Designing a nanobody against the ribosomal silencing factor RsfS

How can a binder cover exposed greasy side chains while satisfying the opposite charges scattered among them? That is the problem on this face of RsfS, from Chloroflexota, where strands carrying acidic, basic and hydrophobic residues lie beside a helical lysine and tryptophan. None of these nanobodies has been made or assayed; all structures and binding effects are computed.

Target sequence: MNFKGSIISIETARSVIDVASEGQASDIVLIDVSNVSDYCDHLIIMTADNNRQIDNLAKKIKEIMWVRGAPIRHIEGEPESGWVLLDQGNLVTHIFSEEKRSMYDLDELWNTGVALVRIQ

Starting nanobody: QVQLVESGGGLVQAGGSLRLSCAASGFTVRSYDTHWYRQAPGKEREWVAAIEKGSDDTHYADSVKGRFTISRDNAKNTVYLQMNSLKPEDTAVYYCNVPRNDGSGYTEDYWGQGTQVTVSS

The predicted pose of the binder on its target:
């Protein structure tokens, strides 16, 4: 991606966070992991209260990712499992139940990254 | 052994059509998102189209919307790119891509070797 692609990626992350906040996701974090990862630059991690909210958040976030002209590479997981991953190359978004977030503990795994945004 | 093989490229006059094929072996295309990319000489590789696993929802770059159609034939384990109303700026090597991510870090994506499309004016 050239300079235009970088701007679109930042705008996409902002839109994802806005949707997550509007969808009442909690503990929303945007982390710059470019210093510790060769596969992506940024992670968004959030917590949803139940499987229905995971499903709703995933659908809305998927829609925004495609509308912003940034292709989604891969989607992994299922709302019923308590975890969904949306991979957009340089940006990867995780939606967790509280139980799965504690179990996987990605906040600790990526604690050497730079948190750019924290919401509740 | 996993392999993606593109075919169907060639030389065509502007306004013409071509259908590219991406034949997969070693895995089932229905189970993966599949993308087409292209790279013109001296340019960076550019995303063209995608078809989602499961739902078969399709997505296109603005430059090809209305002219290109991606599709999948699960029985033939093949993904297609139908290219209509071709323009000289569509000249590129076209690549089929299956990305992978299991949440623990990336595994290596699958890429084909590419097929050349040349559109003359």
């Amino acid at each position: 991606m050239n300079f235009k692609g970088s701007i679109i990626s930042i705008e996409t992350a902002r839109s994802v966070i806005d949707v997550a906040s509007e969808g009442q996701a909690s503990d929303i974090v945007l982390i710059d992991v470019s210093n510790v990862s060769d596969y992506c630059d940024h992670l968004i991690i959030m917590t949803a209260d139940n499987n229905r909210q995971i499903d709703n958040l995933a659908k809305k976030i998927k829609e925004i990712m495609w509308v912003r002209g940034a292709p989604i590479r891969h989607i992994e997981g299922e709302p019923e499992s308590g975890w969904v991953l949306l991979d957009q190359g340089n940006l990867v978004t995780h939606i967790f139940s509280e139980e799965k977030r504690s179990m996987y503990d990605l906040d600790e795994l990526w604690n050497t990254g730079v948190a750019l945004v924290r919401i509740q | 052994q996993v392999q993606l093989v593109e075919s169907g490229g060639g030389l065509v006059q502007a306004g013409g059509s071509l259908r590219l094929s991406c034949a997969a072996s070693g895995f089932t295309v229905r189970s993966y998102d599949t993308h087409w990319y292209r790279q013109a000489p001296g340019k960076e590789r550019e995303w063209v189209a995608a078809i989602e696993k499961g739902s078969d929802d399709t997505h296109y770059a603005d430059s090809v919307k209305g002219r290109f159609t991606i599709s999948r034939d699960n029985a033939k384990n093949t993904v297609y790119l139908q290219m209509n109303s071709l323009k000289p700026e569509d000249t590129a090597v076209y690549y089929c891509n299956v990305p992978r991510n299991d949440g623990s870090g990336y595994t290596e994506d699958y890429w084909g070797q590419g097929t050349q499309v040349t559109v003359s004016s």

Numbering runs sequentially along each chain, without an antibody scheme. At the start, the binder's Trp47 and His59 rest against the target's Trp66, and its Glu52 pairs with the target's Lys62. The binder's His35, Pro99 and Asp109 gather around the target's Arg73, while its Asn101 reaches the target's Leu85 and Asp87. Each round makes a substitution in the best binder so far, the incumbent.

The opening round changes arginine 100 to lysine in CDR3, where the arginine only grazes the target's Arg73. Predicted binding is sharply reduced, and the starting design stays. The variant cannot be placed reliably on the target. Since the charge is kept and the old contact is marginal, the interface offers no clear explanation.

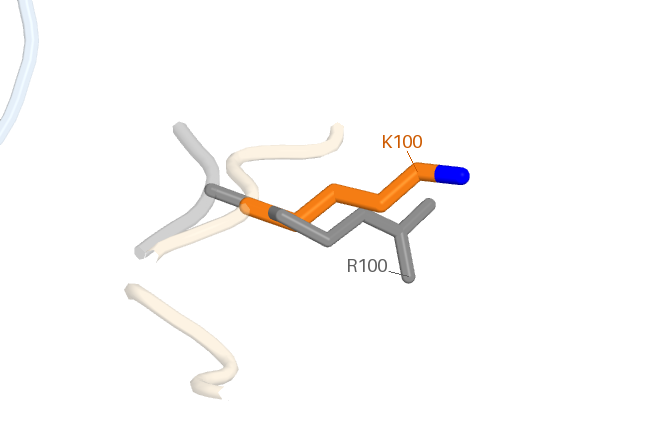
Arginine 100 to lysine, with the old side chain gray and the new one orange; target residues, blue in these close-ups, are too distant to appear here. Only one of the repeated predictions is pictured each time, with dashes for its possible hydrogen bonds; the description keeps to bonds found in a majority of the models.

Next comes aspartate 33 to tryptophan in CDR1. The aspartate makes only glancing contact with the target's Arg73, His74 and Ile75. The substitution is predicted to stabilize the complex and joins the incumbent. The indole lies against the target's Trp66, Ile72, His74 and Ile75, while the binder's Lys53 trades a hydrogen bond to the Ile75 backbone for a salt bridge with the target's Glu76. A broad ring probably covers hydrophobic surface that a short, charged side chain leaves unused.

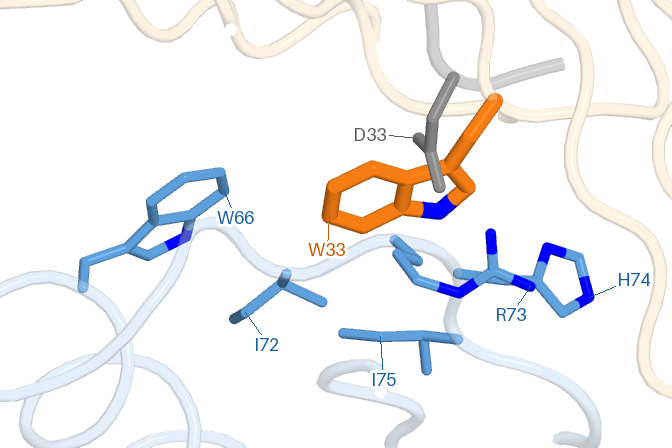
Aspartate 33 to tryptophan, with target residues Trp66, Ile72, Arg73, His74 and Ile75.

Round three tries arginine 100 to lysine on this Trp33 background, where the arginine still just brushes the target's Arg73. The change is predicted to be deleterious and is dropped. Lysine makes the same faint contact, so any advantage of arginine may lie in how it supports the loop.

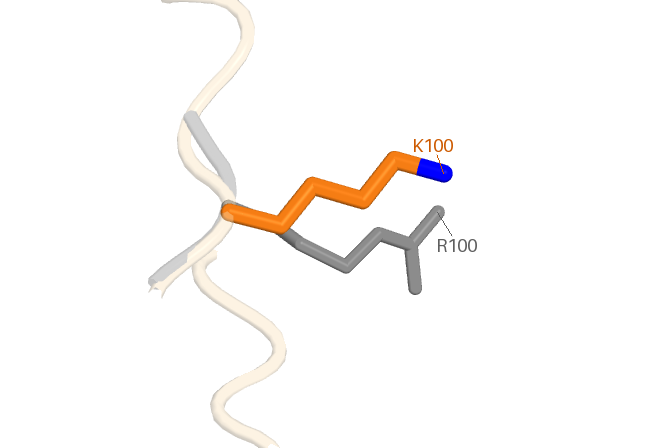
Arginine 100 to lysine, with no target residue near enough to draw.

Farther along CDR3, the substitution is tyrosine 106 to aspartate, removing a ring that leans on the target's Tyr39. Predicted binding is essentially unchanged, and the incumbent holds. Aspartate finds no lasting partner, and the binder shifts: its Pro99 and the backbone of its Asn101 engage the target's His74, while its Lys53 loses the salt bridge. These gains and losses may roughly cancel.

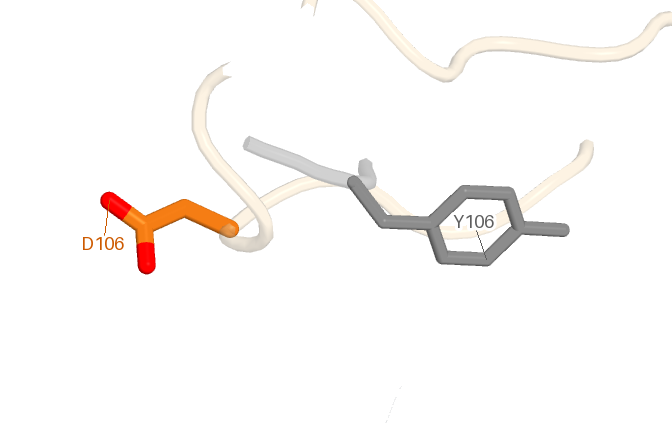
Tyrosine 106 to aspartate, with no target residue within drawing range.

Round five takes aspartate 102 to methionine, at a CDR3 position that skims the target's Glu76 and Trp83. By the model, this variant is less likely to bind, and it is set aside. Methionine merely brushes Glu76, and the pose moves. The binder's Trp47 and Pro99 gain contact with the target's Phe3 and His74, respectively, but the Lys53 salt bridge disappears, as does the hydrogen bond from its Asn101 to the target's Asp87. The added packing apparently fails to repay those polar losses.

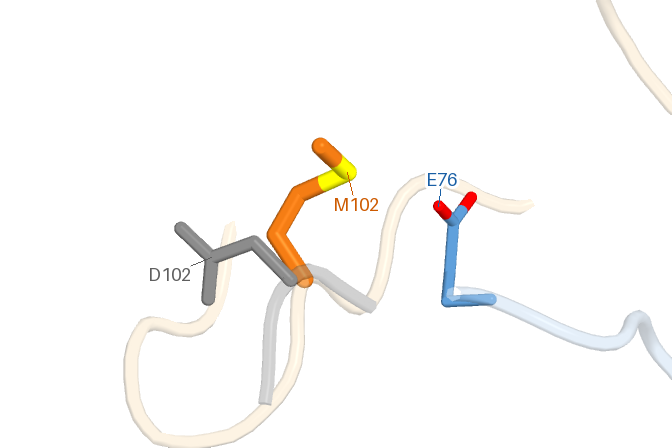
Aspartate 102 to methionine, with the target's Glu76.

In CDR2, glutamate 52 to lysine replaces the salt-bridge partner of the target's Lys62. This is predicted to destabilize the complex severely, so glutamate stays. No dependable binding arrangement emerges, most likely because an attractive pair has become two neighboring positive charges.

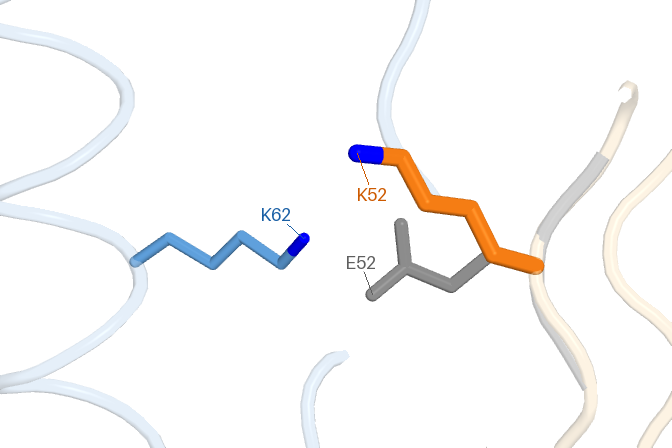
Glutamate 52 to lysine, with the target's Lys62.

Round seven turns to CDR1 with histidine 35 to aspartate. The histidine lies against the target's Arg73 and hydrogen-bonds to its backbone. Predicted binding falls steeply, and the substitution is discarded. The model finds no convincing placement. Although an acid near arginine sounds attractive, aspartate is shorter, lacks a ring for packing and cannot normally donate a hydrogen bond, so it probably cannot do the histidine's job.

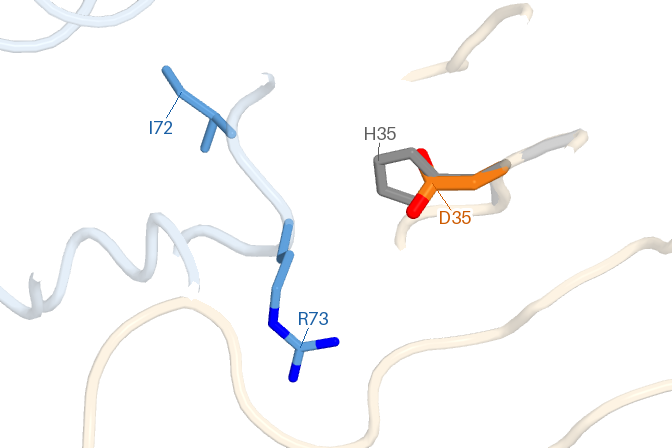
Histidine 35 to aspartate, with target residues Ile72 and Arg73.

The following round changes tyrosine 106 to methionine, again replacing the ring beside the target's Tyr39. The model makes this variant less likely to bind, and tyrosine remains. Methionine holds no steady contact, and the binder's Lys53 leaves the target's Glu76 for the Ile75 backbone. Aspartate here gives up the same packing and salt bridge without a predicted penalty, so those losses alone cannot explain the result.

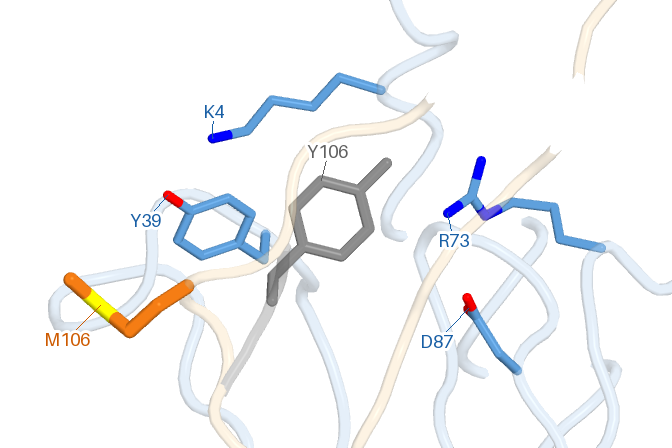
Tyrosine 106 to methionine, with target residues Lys4, Tyr39, Arg73 and Asp87.

Round nine tests lysine 53 to tyrosine in CDR2, where the lysine pairs with the target's Glu76. The substitution is predicted to be strongly deleterious and is rejected. The complex has no trustworthy geometry. Lost charge may contribute, but other variants break this bridge at smaller predicted cost, so a rigid ring may also fit poorly where a flexible chain sits.

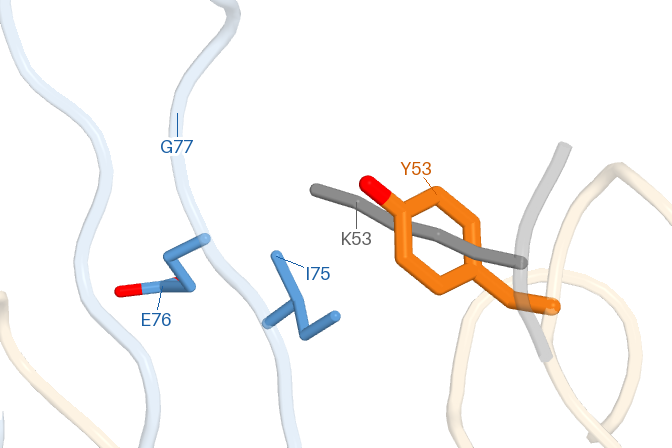
Lysine 53 to tyrosine, with target residues Ile75, Glu76 and Gly77.

Also in CDR2, histidine 59 to methionine exchanges a ring resting on the target's Trp66 for a flexible chain. Predicted binding is greatly reduced, leaving the incumbent in place. The binder's position becomes uncertain, which suggests that hydrophobic character alone is not enough beside this indole.

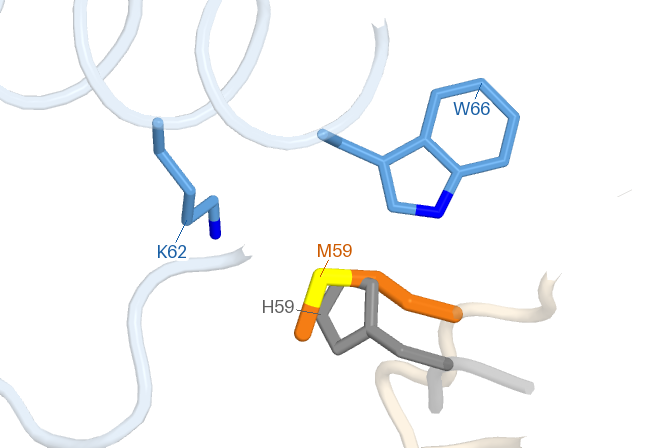
Histidine 59 to methionine, with target residues Lys62 and Trp66.

Histidine 59 to valine puts a short, branched side chain in place of that same partner for the target's Trp66. By the model, the variant is far less likely to bind, and histidine is retained. Again no credible complex forms. Both replacements lack a flat ring and polar nitrogens, and either feature could matter.

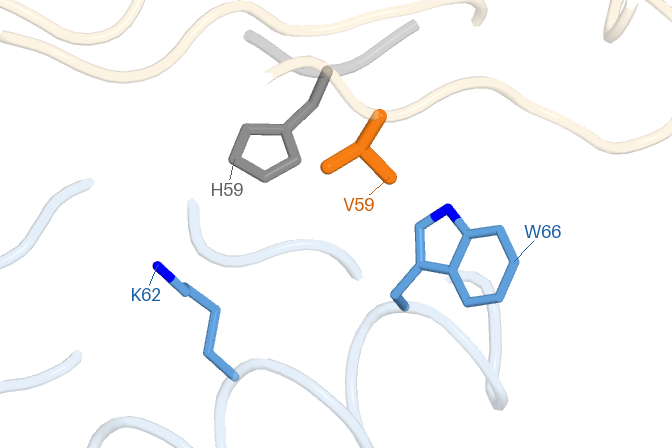
Histidine 59 to valine, with target residues Lys62 and Trp66.

Round twelve makes the substitution tyrosine 106 to proline at the contact with the target's Tyr39. It is predicted to destabilize the complex and is not kept. Yet proline still touches Tyr39. Across the replacements here, keeping that contact does not track predicted binding; loop shape may matter more.

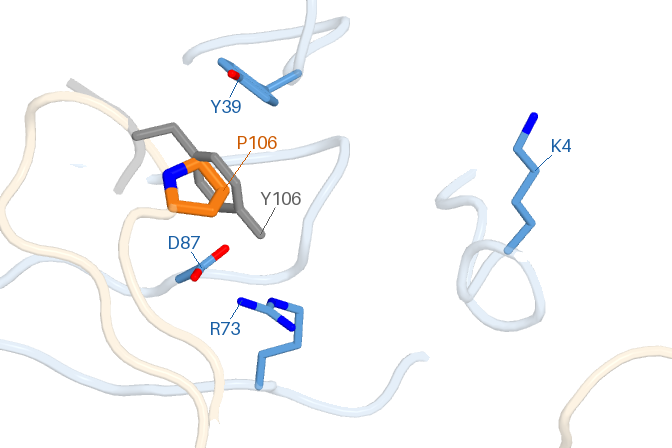
Tyrosine 106 to proline, with target residues Lys4, Tyr39, Arg73 and Asp87.

Elsewhere in CDR3 comes proline 99 to tyrosine, where the proline sits against the target's Arg73. Predicted binding is greatly improved, and this variant becomes the incumbent. Tyrosine packs against the target's Arg73, His74 and Asp87, hydrogen-bonds to Asp87, and makes a backbone hydrogen bond with His74. The binder's Lys53 and Arg100 also settle against His74, and its Asn97 bonds to Arg73, although its Tyr106 leaves the target's Tyr39. Tyrosine probably suits this spot because it combines a broad ring with a hydroxyl, while restoring the backbone NH that proline lacks.

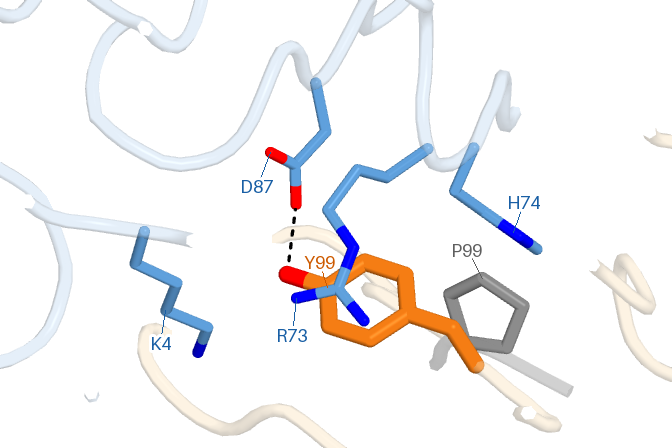
Proline 99 to tyrosine, with target residues Lys4, Arg73, His74 and Asp87.

With Trp33 and Tyr99 in place, round fourteen tries arginine 100 to isoleucine. The arginine now lies against the target's His74. The change is predicted to be highly deleterious, so arginine stays. No reliable pose is found. Taken with the lysine results, this suggests that arginine's length or guanidinium group matters, perhaps to the loop as much as to the contact.

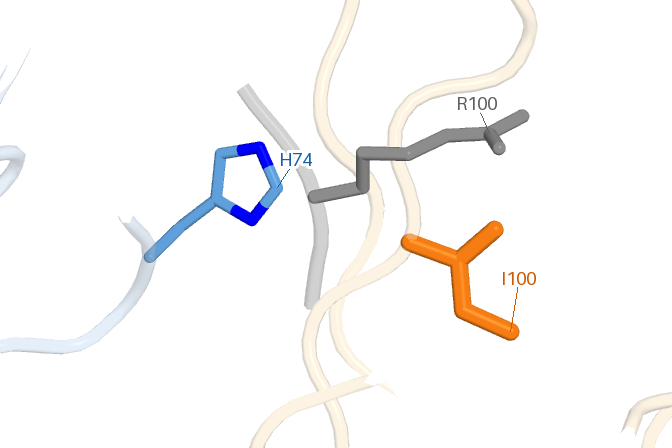
Arginine 100 to isoleucine, with the target's His74.

Next door is asparagine 101 to aspartate. The asparagine hydrogen-bonds to the target's Tyr39 and Asp87 and nestles against both of them and Leu85. The model predicts a large destabilization, and the incumbent stands. The variant cannot be docked with confidence. Its shape hardly changes, so the likely cause is replacing a hydrogen-bond donor with a negative charge beside Asp87.

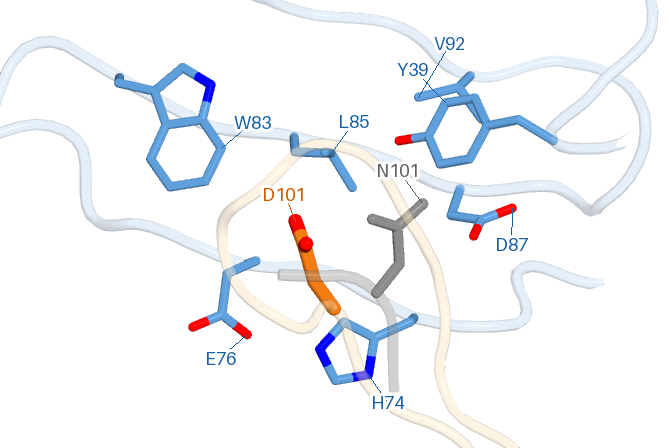
Asparagine 101 to aspartate, with target residues including Tyr39, Leu85 and Asp87.

The best design overall carries aspartate 33 to tryptophan and proline 99 to tyrosine. Its interface is confidently modelled, and its predicted binding is much improved over the start.

Final nanobody: QVQLVESGGGLVQAGGSLRLSCAASGFTVRSYWTHWYRQAPGKEREWVAAIEKGSDDTHYADSVKGRFTISRDNAKNTVYLQMNSLKPEDTAVYYCNVYRNDGSGYTEDYWGQGTQVTVSS

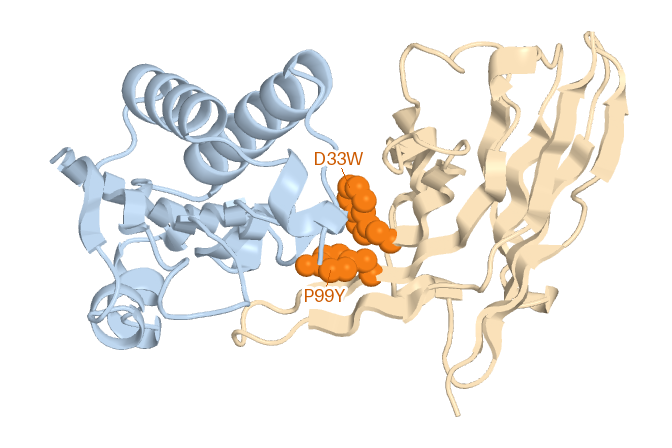
The final complex, with the target pale blue, the binder pale orange and the substituted side chains as orange spheres.

The predictions favor aromatic coverage of the target's strand from Ile72 to Ile75: tryptophan at binder position 33, reaching across to the target's Trp66, and tyrosine at 99, bonding to the target's His74 and Asp87. They favor keeping the binder's His35 against Arg73 and its His59 beside Trp66, where the framework Trp47 also packs. Around these rings, the modelled interface uses matched polar groups: acids at binder positions 52 and 57 for the target's Lys62, Lys53 for its Glu76, Asp109 for its Arg73, and a neutral amide at 101 for its Asp87. Of these, positions 57 and 109 are untested by substitution.

The predictions disfavor like charges facing the target's Lys62 or Asp87, an acid at binder position 35, a tyrosine at 53, and nonaromatic hydrophobes at 59. They also favor leaving the binder's Arg100, Asp102 and Tyr106 alone, since even CDR3 residues with modest target contacts can be costly to replace.